The target is a STAS domain-containing protein from Actinomycetota.

Target sequence: MQEKQLNDLSIRRMMVNNVDMIVAGGECDICSVQLLKDEIAETINEGNKKLIVDVKKLNYLDNSGLAAILWARHKIEENDGRLVVVGLNGKFRRKLSSFGNLLSIVSSVREALGILSKSGLSYKQTSNF

Starting minibinder sequence: MSKLEKLKDLMVGVIKEKIKYIKKEKGIKEISNEELIDIIVDVGSETIKGMKIELNDKELKEVVKEVIKRVDIKLSEKDIDKIVEKLKKKLQ

Backbone model:
């Protein structure tokens, strides 16, 4: 798996149990957020319908990063997919939880995989913790 | 906080950071009104879509006006109308 970096943001893409996962580390802000958006767009353009975005290693996440995650949810749902964020018990719990009615947010990759393995069709329900 | 209030907070935050970044990268004190219009349209369309929020014409114009006020930039009523029309096109 190749790591990409823009300013203080690092992104790794990997596959876990046939689910694409993006692991973000460092600082996601207006200077770096395009890397996150580009990597998410690439997974969606490849036809992937299940995506985990793990933000537990981020030291900083501002409104631009949050907007990018919300945008990602919108884009993958347009393609009948589902996005789960791993970061509930992380540094940004309160910021992420304020959008819990739009985002599926869990504490671990294992929980994210559990949600994604149970969903045969994503249209009818978004899981909230 | 309402979905509409969360939208406005998100727009204001992103727009303020983008203006700050552009001023620093270009070494300028003032951003042109045309570039401000583009910033607001781009951020607005992305955030409105990202939050799955539906706004009628009156609500959209009210959001744009409030965001402009909270970002503390001055745009004419004609510029505001231009932003609203560009947003309507992108959201269709």

All structures and binding effects here are computed, not measured, and may be mistaken.

What happens when the starting binder takes K49I + G50E? Both positions are in its second helix, where K49 rests against target H74 and the backbone of G50 hydrogen-bonds to target R73.

Prediction: The pair is computed to be strongly unfavorable, and the model cannot place the candidate reliably on the target. A glutamate may crowd a spot where glycine lets the backbone come close, or isoleucine may fit poorly against H74. The starting design remains the current lead.

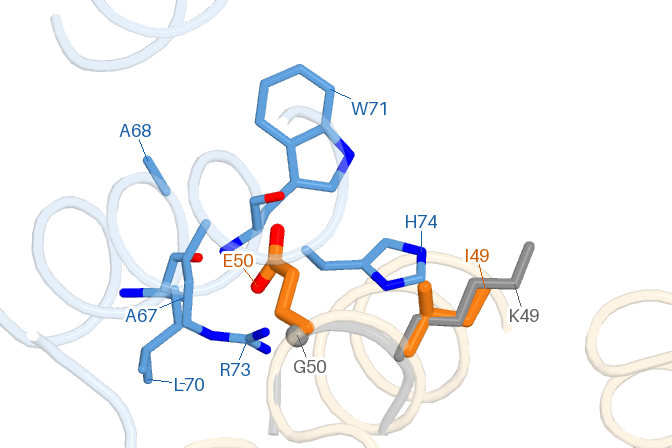
K49I + G50E, overlaid on the earlier pose near target W71, R73 and H74, with old side chains gray, new ones orange and target residues blue. The close-ups each come from a single predicted structure, whose polar contacts are dashed; the text follows the consensus of the predictions, so the two can differ.

How does K6I fare? In the binder's first helix, K6 hydrogen-bonds to the backbone of target S98 and lies against target F99.

Prediction: This substitution is computed to be unfavorable, with no dependable bound arrangement, and is dropped. Isoleucine offers a nonpolar surface, but it probably cannot replace lysine's reach and hydrogen-bonding amino group.

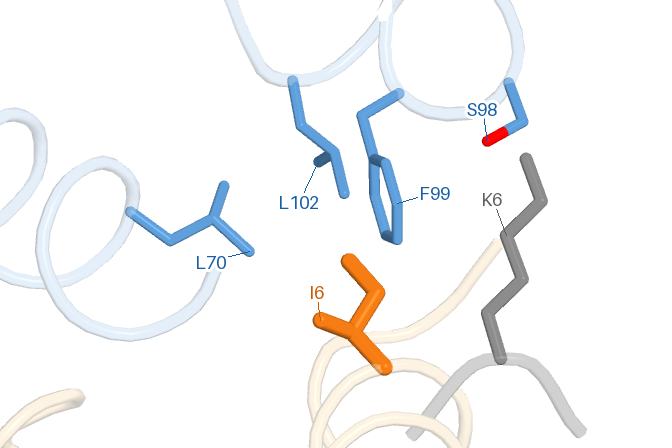
K6I beside target S98, F99 and L102.

What does V14I do? Binder V14, also in the first helix, sits against target N63 and S64.

Prediction: The larger residue is computed to be unfavorable, and the binder's placement becomes uncertain. Isoleucine adds only one carbon, which suggests that there is little spare room here. Valine stays.

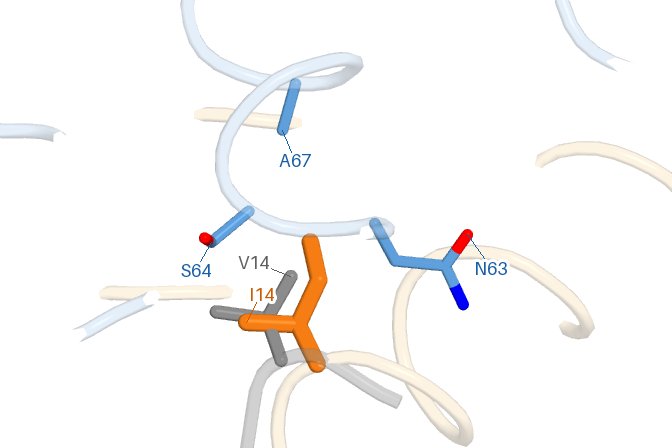
V14I with target N63, S64 and A67.

What is the effect of K3I? Near the start of the binder's first helix, K3 only grazes target L102.

Prediction: K3I is computed to be favorable and becomes part of the current lead. I3 makes no lasting contact with the target, so the interface offers no direct explanation for the gain.

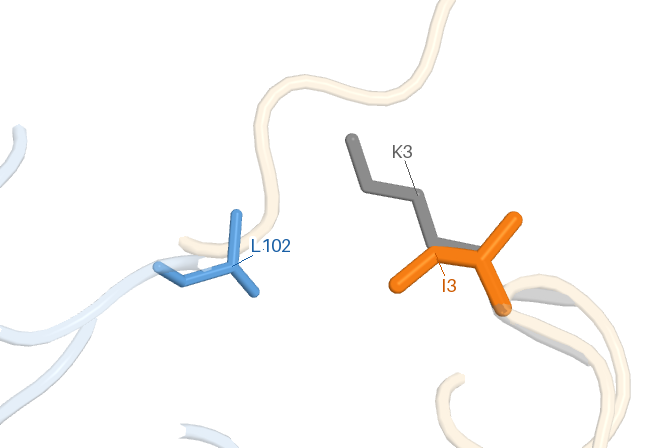
K3I near target L102.

How does the current lead respond to I3S + E46W? Binder I3 has no regular partner on the target, while E46, in the second helix, forms a salt bridge with target K37 and leans on target W71.

Prediction: Together they are computed to be unfavorable, and neither is kept. W46 still meets W71 but cannot form the salt bridge, and S3 stays clear of the target. The cost could come from the lost charge pair, from giving up I3, or from both.

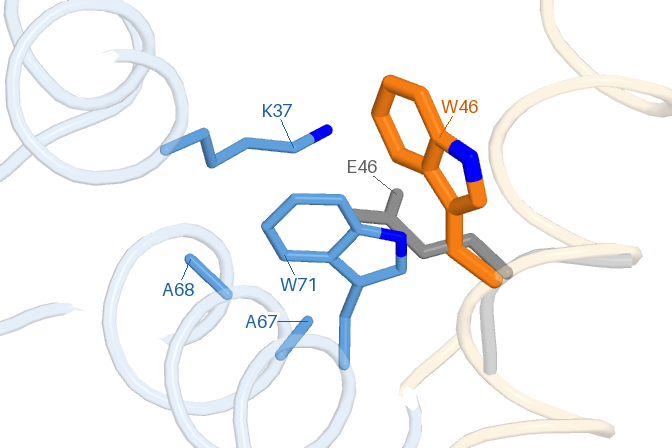
E46W among target K37, A67, A68 and W71.

What about E46R + M51F? Binder E46 engages target K37 and W71, and M51, further along the second helix, nestles against target F99 and L102.

Prediction: The combination is computed to be roughly neutral, so the current lead is unchanged. R46 keeps the W71 contact without the salt bridge, while F51 holds both of methionine's partners and adds target L70. Each substitution may be tolerated, or extra nonpolar packing may offset the lost charge pair.

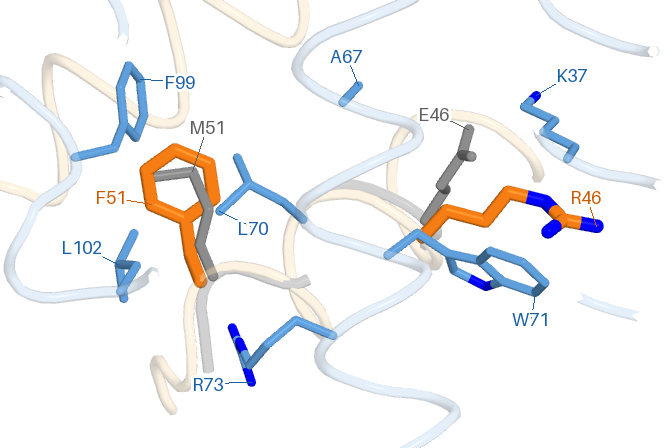
E46R + M51F with target K37, L70, W71, F99 and L102.

What follows from K6E? In the current lead, binder K6 makes a hydrogen bond to the backbone of target S98.

Prediction: Reversing the charge is computed to be strongly unfavorable, and no trustworthy complex emerges. Lysine can donate a hydrogen bond to a backbone carbonyl, whereas a charged glutamate cannot. That fits the result with isoleucine, which also lacks a side-chain donor. K6 is retained.

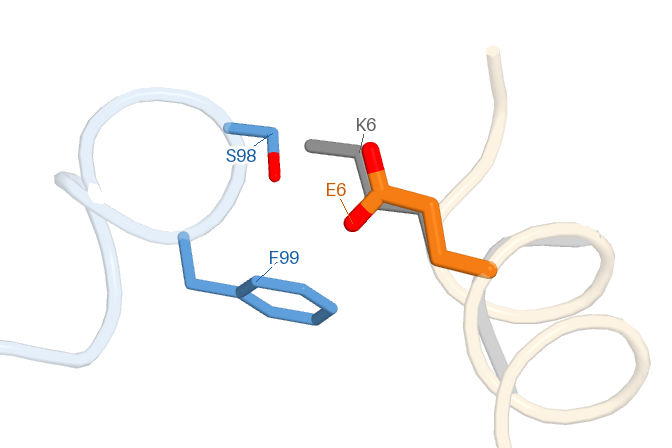
K6E, superimposed on the earlier pose, beside target S98 and F99.

How does M51Y play out? The binder's methionine lies on the nonpolar patch formed by target F99 and L102.

Prediction: Tyrosine is computed to be unfavorable and is set aside. It touches target L70 and L102 but loses F99, and binder E17 loses its contact with target I30. Since phenylalanine kept the F99 contact, the added hydroxyl may be awkward in this patch and shift the binder.

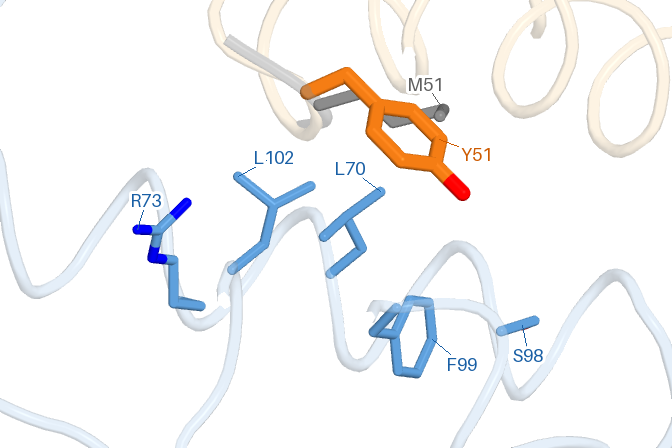
M51Y among target L70, F99 and L102.

What does K52G bring? In the loop after the binder's second helix, K52 forms a salt bridge with target E77 and lies against target R73, which is also positively charged.

Prediction: The change is computed to be favorable, and the current lead now carries I3 and G52. Glycine gives up the salt bridge and just brushes R73. Elsewhere, binder E17 gains packing against target N63 and hydrogen bonds to its side chain and backbone. Relieving the repulsion, or freeing the loop, may let the binder settle better.

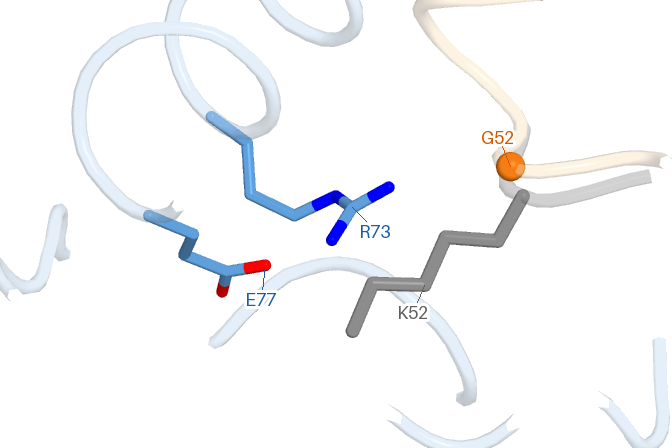
K52G near target R73 and E77.

What is the result of E46L? Binder E46 still pairs with target K37 and rests on target W71.

Prediction: A leucine here is computed to be strongly unfavorable, so glutamate stays. L46 contacts target A67 and W71, but the salt bridge is gone. Arginine also lost that bridge in a neutral pair, so the site may prefer a long side chain with a polar tip, unless M51F masked a cost.

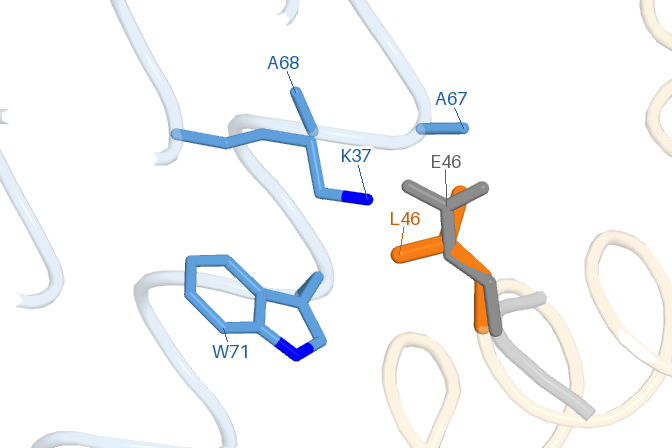
E46L with target K37, A67 and W71.

How does L10M compare with the current lead? From the binder's first helix, L10 fits against target N63, L66 and A67.

Prediction: L10M is computed to be strongly unfavorable and is not adopted. Methionine keeps those partners and even reaches target F99, but binder E17 loses its hydrogen bonds to target N63 and its packing against target D62. The longer side chain may nudge the helix out of position, trading well-placed polar bonds for extra nonpolar contact.

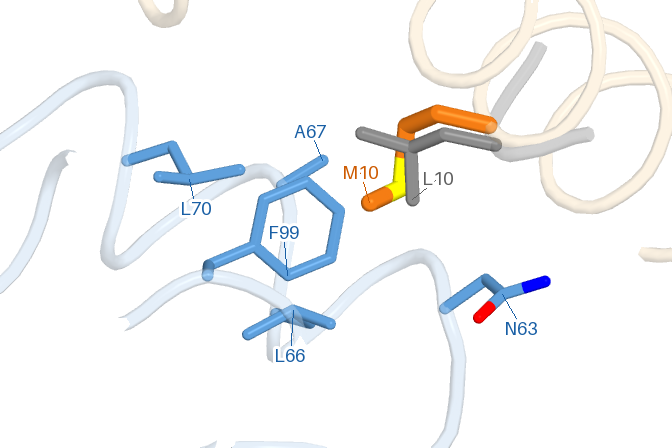
L10M among target N63, L66, A67 and F99.

What happens with E25K? Binder E25 lies late in the first helix and has no consistent contact with the target.

Prediction: This charge reversal is computed to be favorable, and K25 joins I3 and G52 in the current lead. The lysine also stays out of contact, so the cause is unclear. An effect on the binder's own charge balance is one possibility.

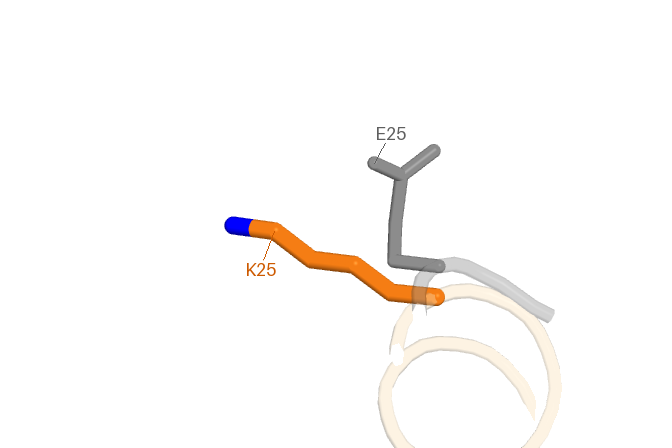
E25K, with no target residue near enough to be drawn.

What comes of V14A + E46A? Binder V14 sits against target N63 and S64, and binder E46 engages target K37 and W71.

Prediction: The double substitution is computed to be strongly unfavorable, leaving the binder without a reliable position on the target. Alanine's small side chain probably removes support from both helices at once, though the shares cannot be separated. Neither change is carried forward.

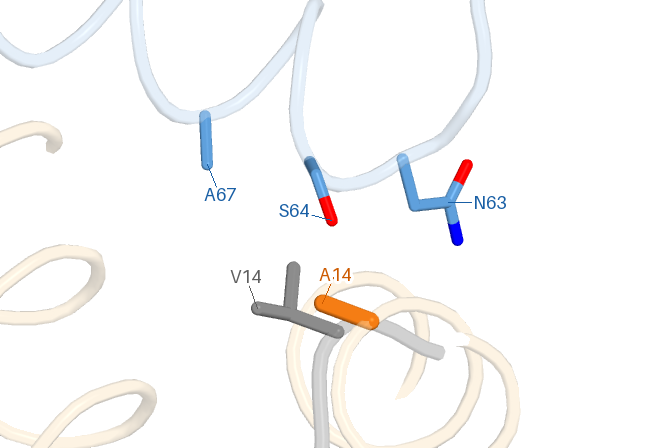
V14A beside target N63, S64 and A67.

How does K18R + V71A turn out? K18, in the binder's first helix, touches target I30, while V71, in its third helix, has no stable target contact.

Prediction: This candidate is computed to be favorable, and both substitutions enter the current lead. R18 lies against I30 as lysine did, and A71 remains off the interface. The contacts do not reveal why the pair helps or which member matters.

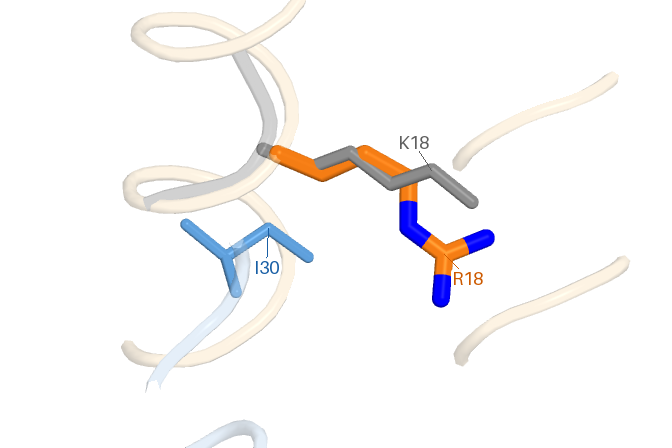
K18R next to target I30.

What about V14N + M51F? Binder V14 meets target N63 and S64, and binder M51 meets target F99 and L102.

Prediction: These two are computed to be strongly unfavorable and are discarded. N14 keeps valine's neighbors and F51 again adds target L70, but binder E17 loses a hydrogen bond to target S64. Because M51F appeared earlier in a neutral pair, asparagine is the likelier cause, perhaps disturbing the nearby polar bonds, although it is not tested alone.

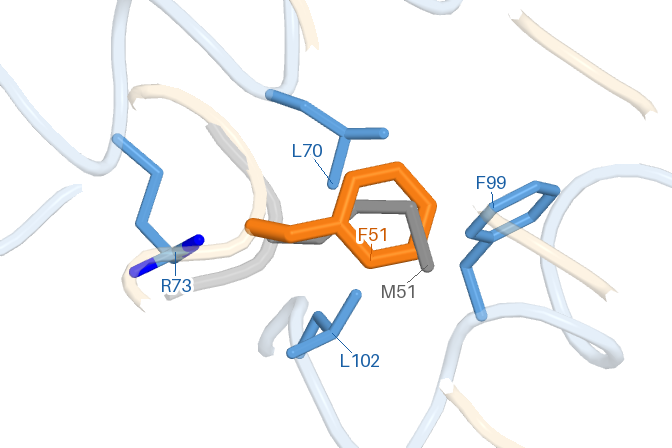
M51F with target L70, F99 and L102.

What does K6M + M51L do? Binder K6 bonds to the backbone of target S98 and touches target F99, while binder M51 lies against target F99 and L102.

Prediction: The outcome is computed to be strongly unfavorable, and the current lead stands. M6 keeps F99 but loses the hydrogen bond, and L51 exchanges both of its partners for target L70. Binder L10, V14 and K49 also lose contact with target N63, S64 and H74, respectively. Weakening two neighboring anchors may loosen the whole interface.

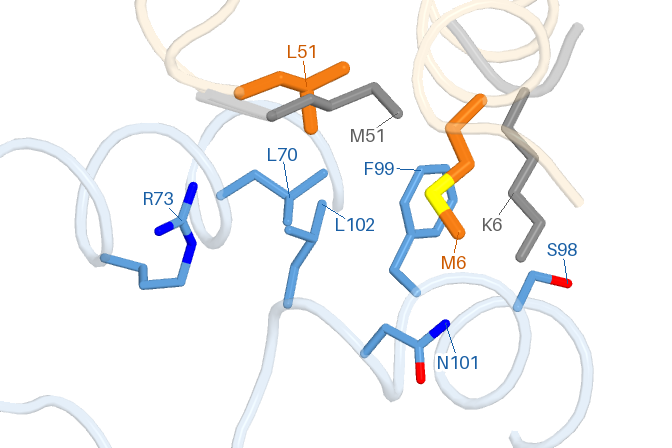
K6M + M51L among target L70, S98, F99 and L102.

How does I3W + K6M fare? Binder I3 at most skims target L102, and binder K6 holds the backbone of target S98 while touching target F99.

Prediction: The pairing is computed to be unfavorable and is left behind. W3 reaches target N101 and L102, and M6 rests on S98 and F99 without the hydrogen bond. Binder R18 also ends up near the like charge of target K37. The added packing apparently fails to cover these costs, though neither substitution is isolated.

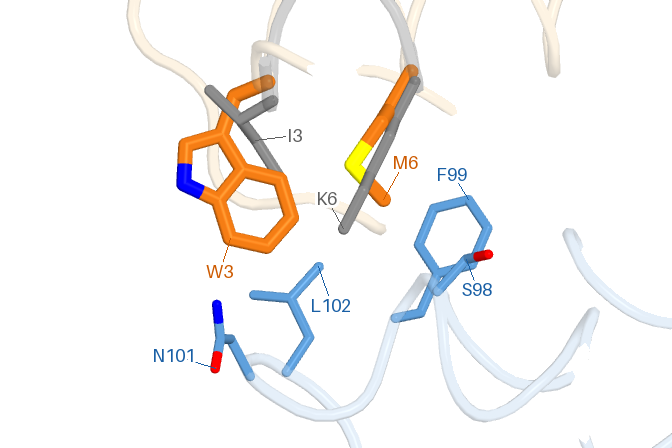
I3W + K6M beside target S98, F99, N101 and L102.

What is the effect of E17D? In the binder's first helix, E17 hydrogen-bonds to the side chains and backbones of target N63 and S64. It also presses against N63 and the similarly charged target D62.

Prediction: Shortening the side chain is computed to be strongly unfavorable, so E17 stays. D17 keeps the hydrogen bonds to N63 but loses those to S64 and the packing, while remaining near the negative charge of D62. Glutamate's extra carbon probably provides the reach to engage both N63 and S64.

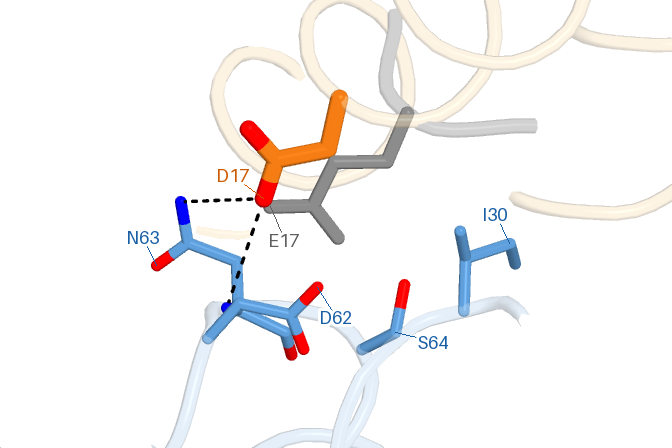
E17D with target D62, N63 and S64.

The best design overall carries K3I + K18R + E25K + K52G + V71A. Relative to the start, it is computed to be strongly favorable, with a confidently modelled interface.

Final sequence: MSILEKLKDLMVGVIKERIKYIKKKKGIKEISNEELIDIIVDVGSETIKGMGIELNDKELKEVVKEVIKRADIKLSEKDIDKIVEKLKKKLQ

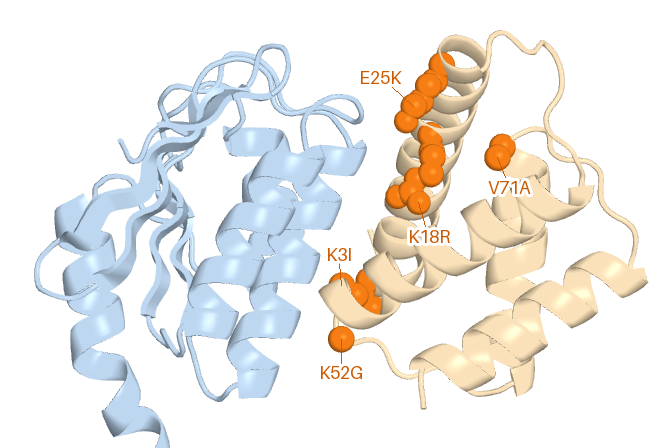
The final complex, with the target pale blue, the binder pale orange and side chains that differ from the start as orange spheres.

So what does this target want from a binder?

On the binder's first helix, the predictions favor a long hydrogen-bond donor at position 6, where lysine reaches the backbone of target S98. They favor closely fitted nonpolar residues at 10 and 14, leucine and valine, against target N63, S64, L66 and A67. Position 17 calls for a glutamate, long enough to bond with both N63 and S64. Binder R18 and Y21 cover target I30, with Y21 also touching target C31, though tyrosine is never varied.

On the second helix, the predictions favor keeping E46 against target K37 and W71, along with K49 and G50, whose backbones bond to target H74 and R73. Position 51 suits a nonpolar side chain that reaches both target F99 and L102, as methionine does and phenylalanine also can. In the following loop, glycine is preferred to lysine beside target R73. Binder I3, K25 and A71 accompany predicted gains that contacts do not explain.

The predictions argue against removing the donor at binder position 6, resizing 10, 14 or 17, and placing leucine at 46 or tyrosine at 51. Above all, they discourage adding nonpolar contact at the expense of the hydrogen bonds to target N63, S64 and S98.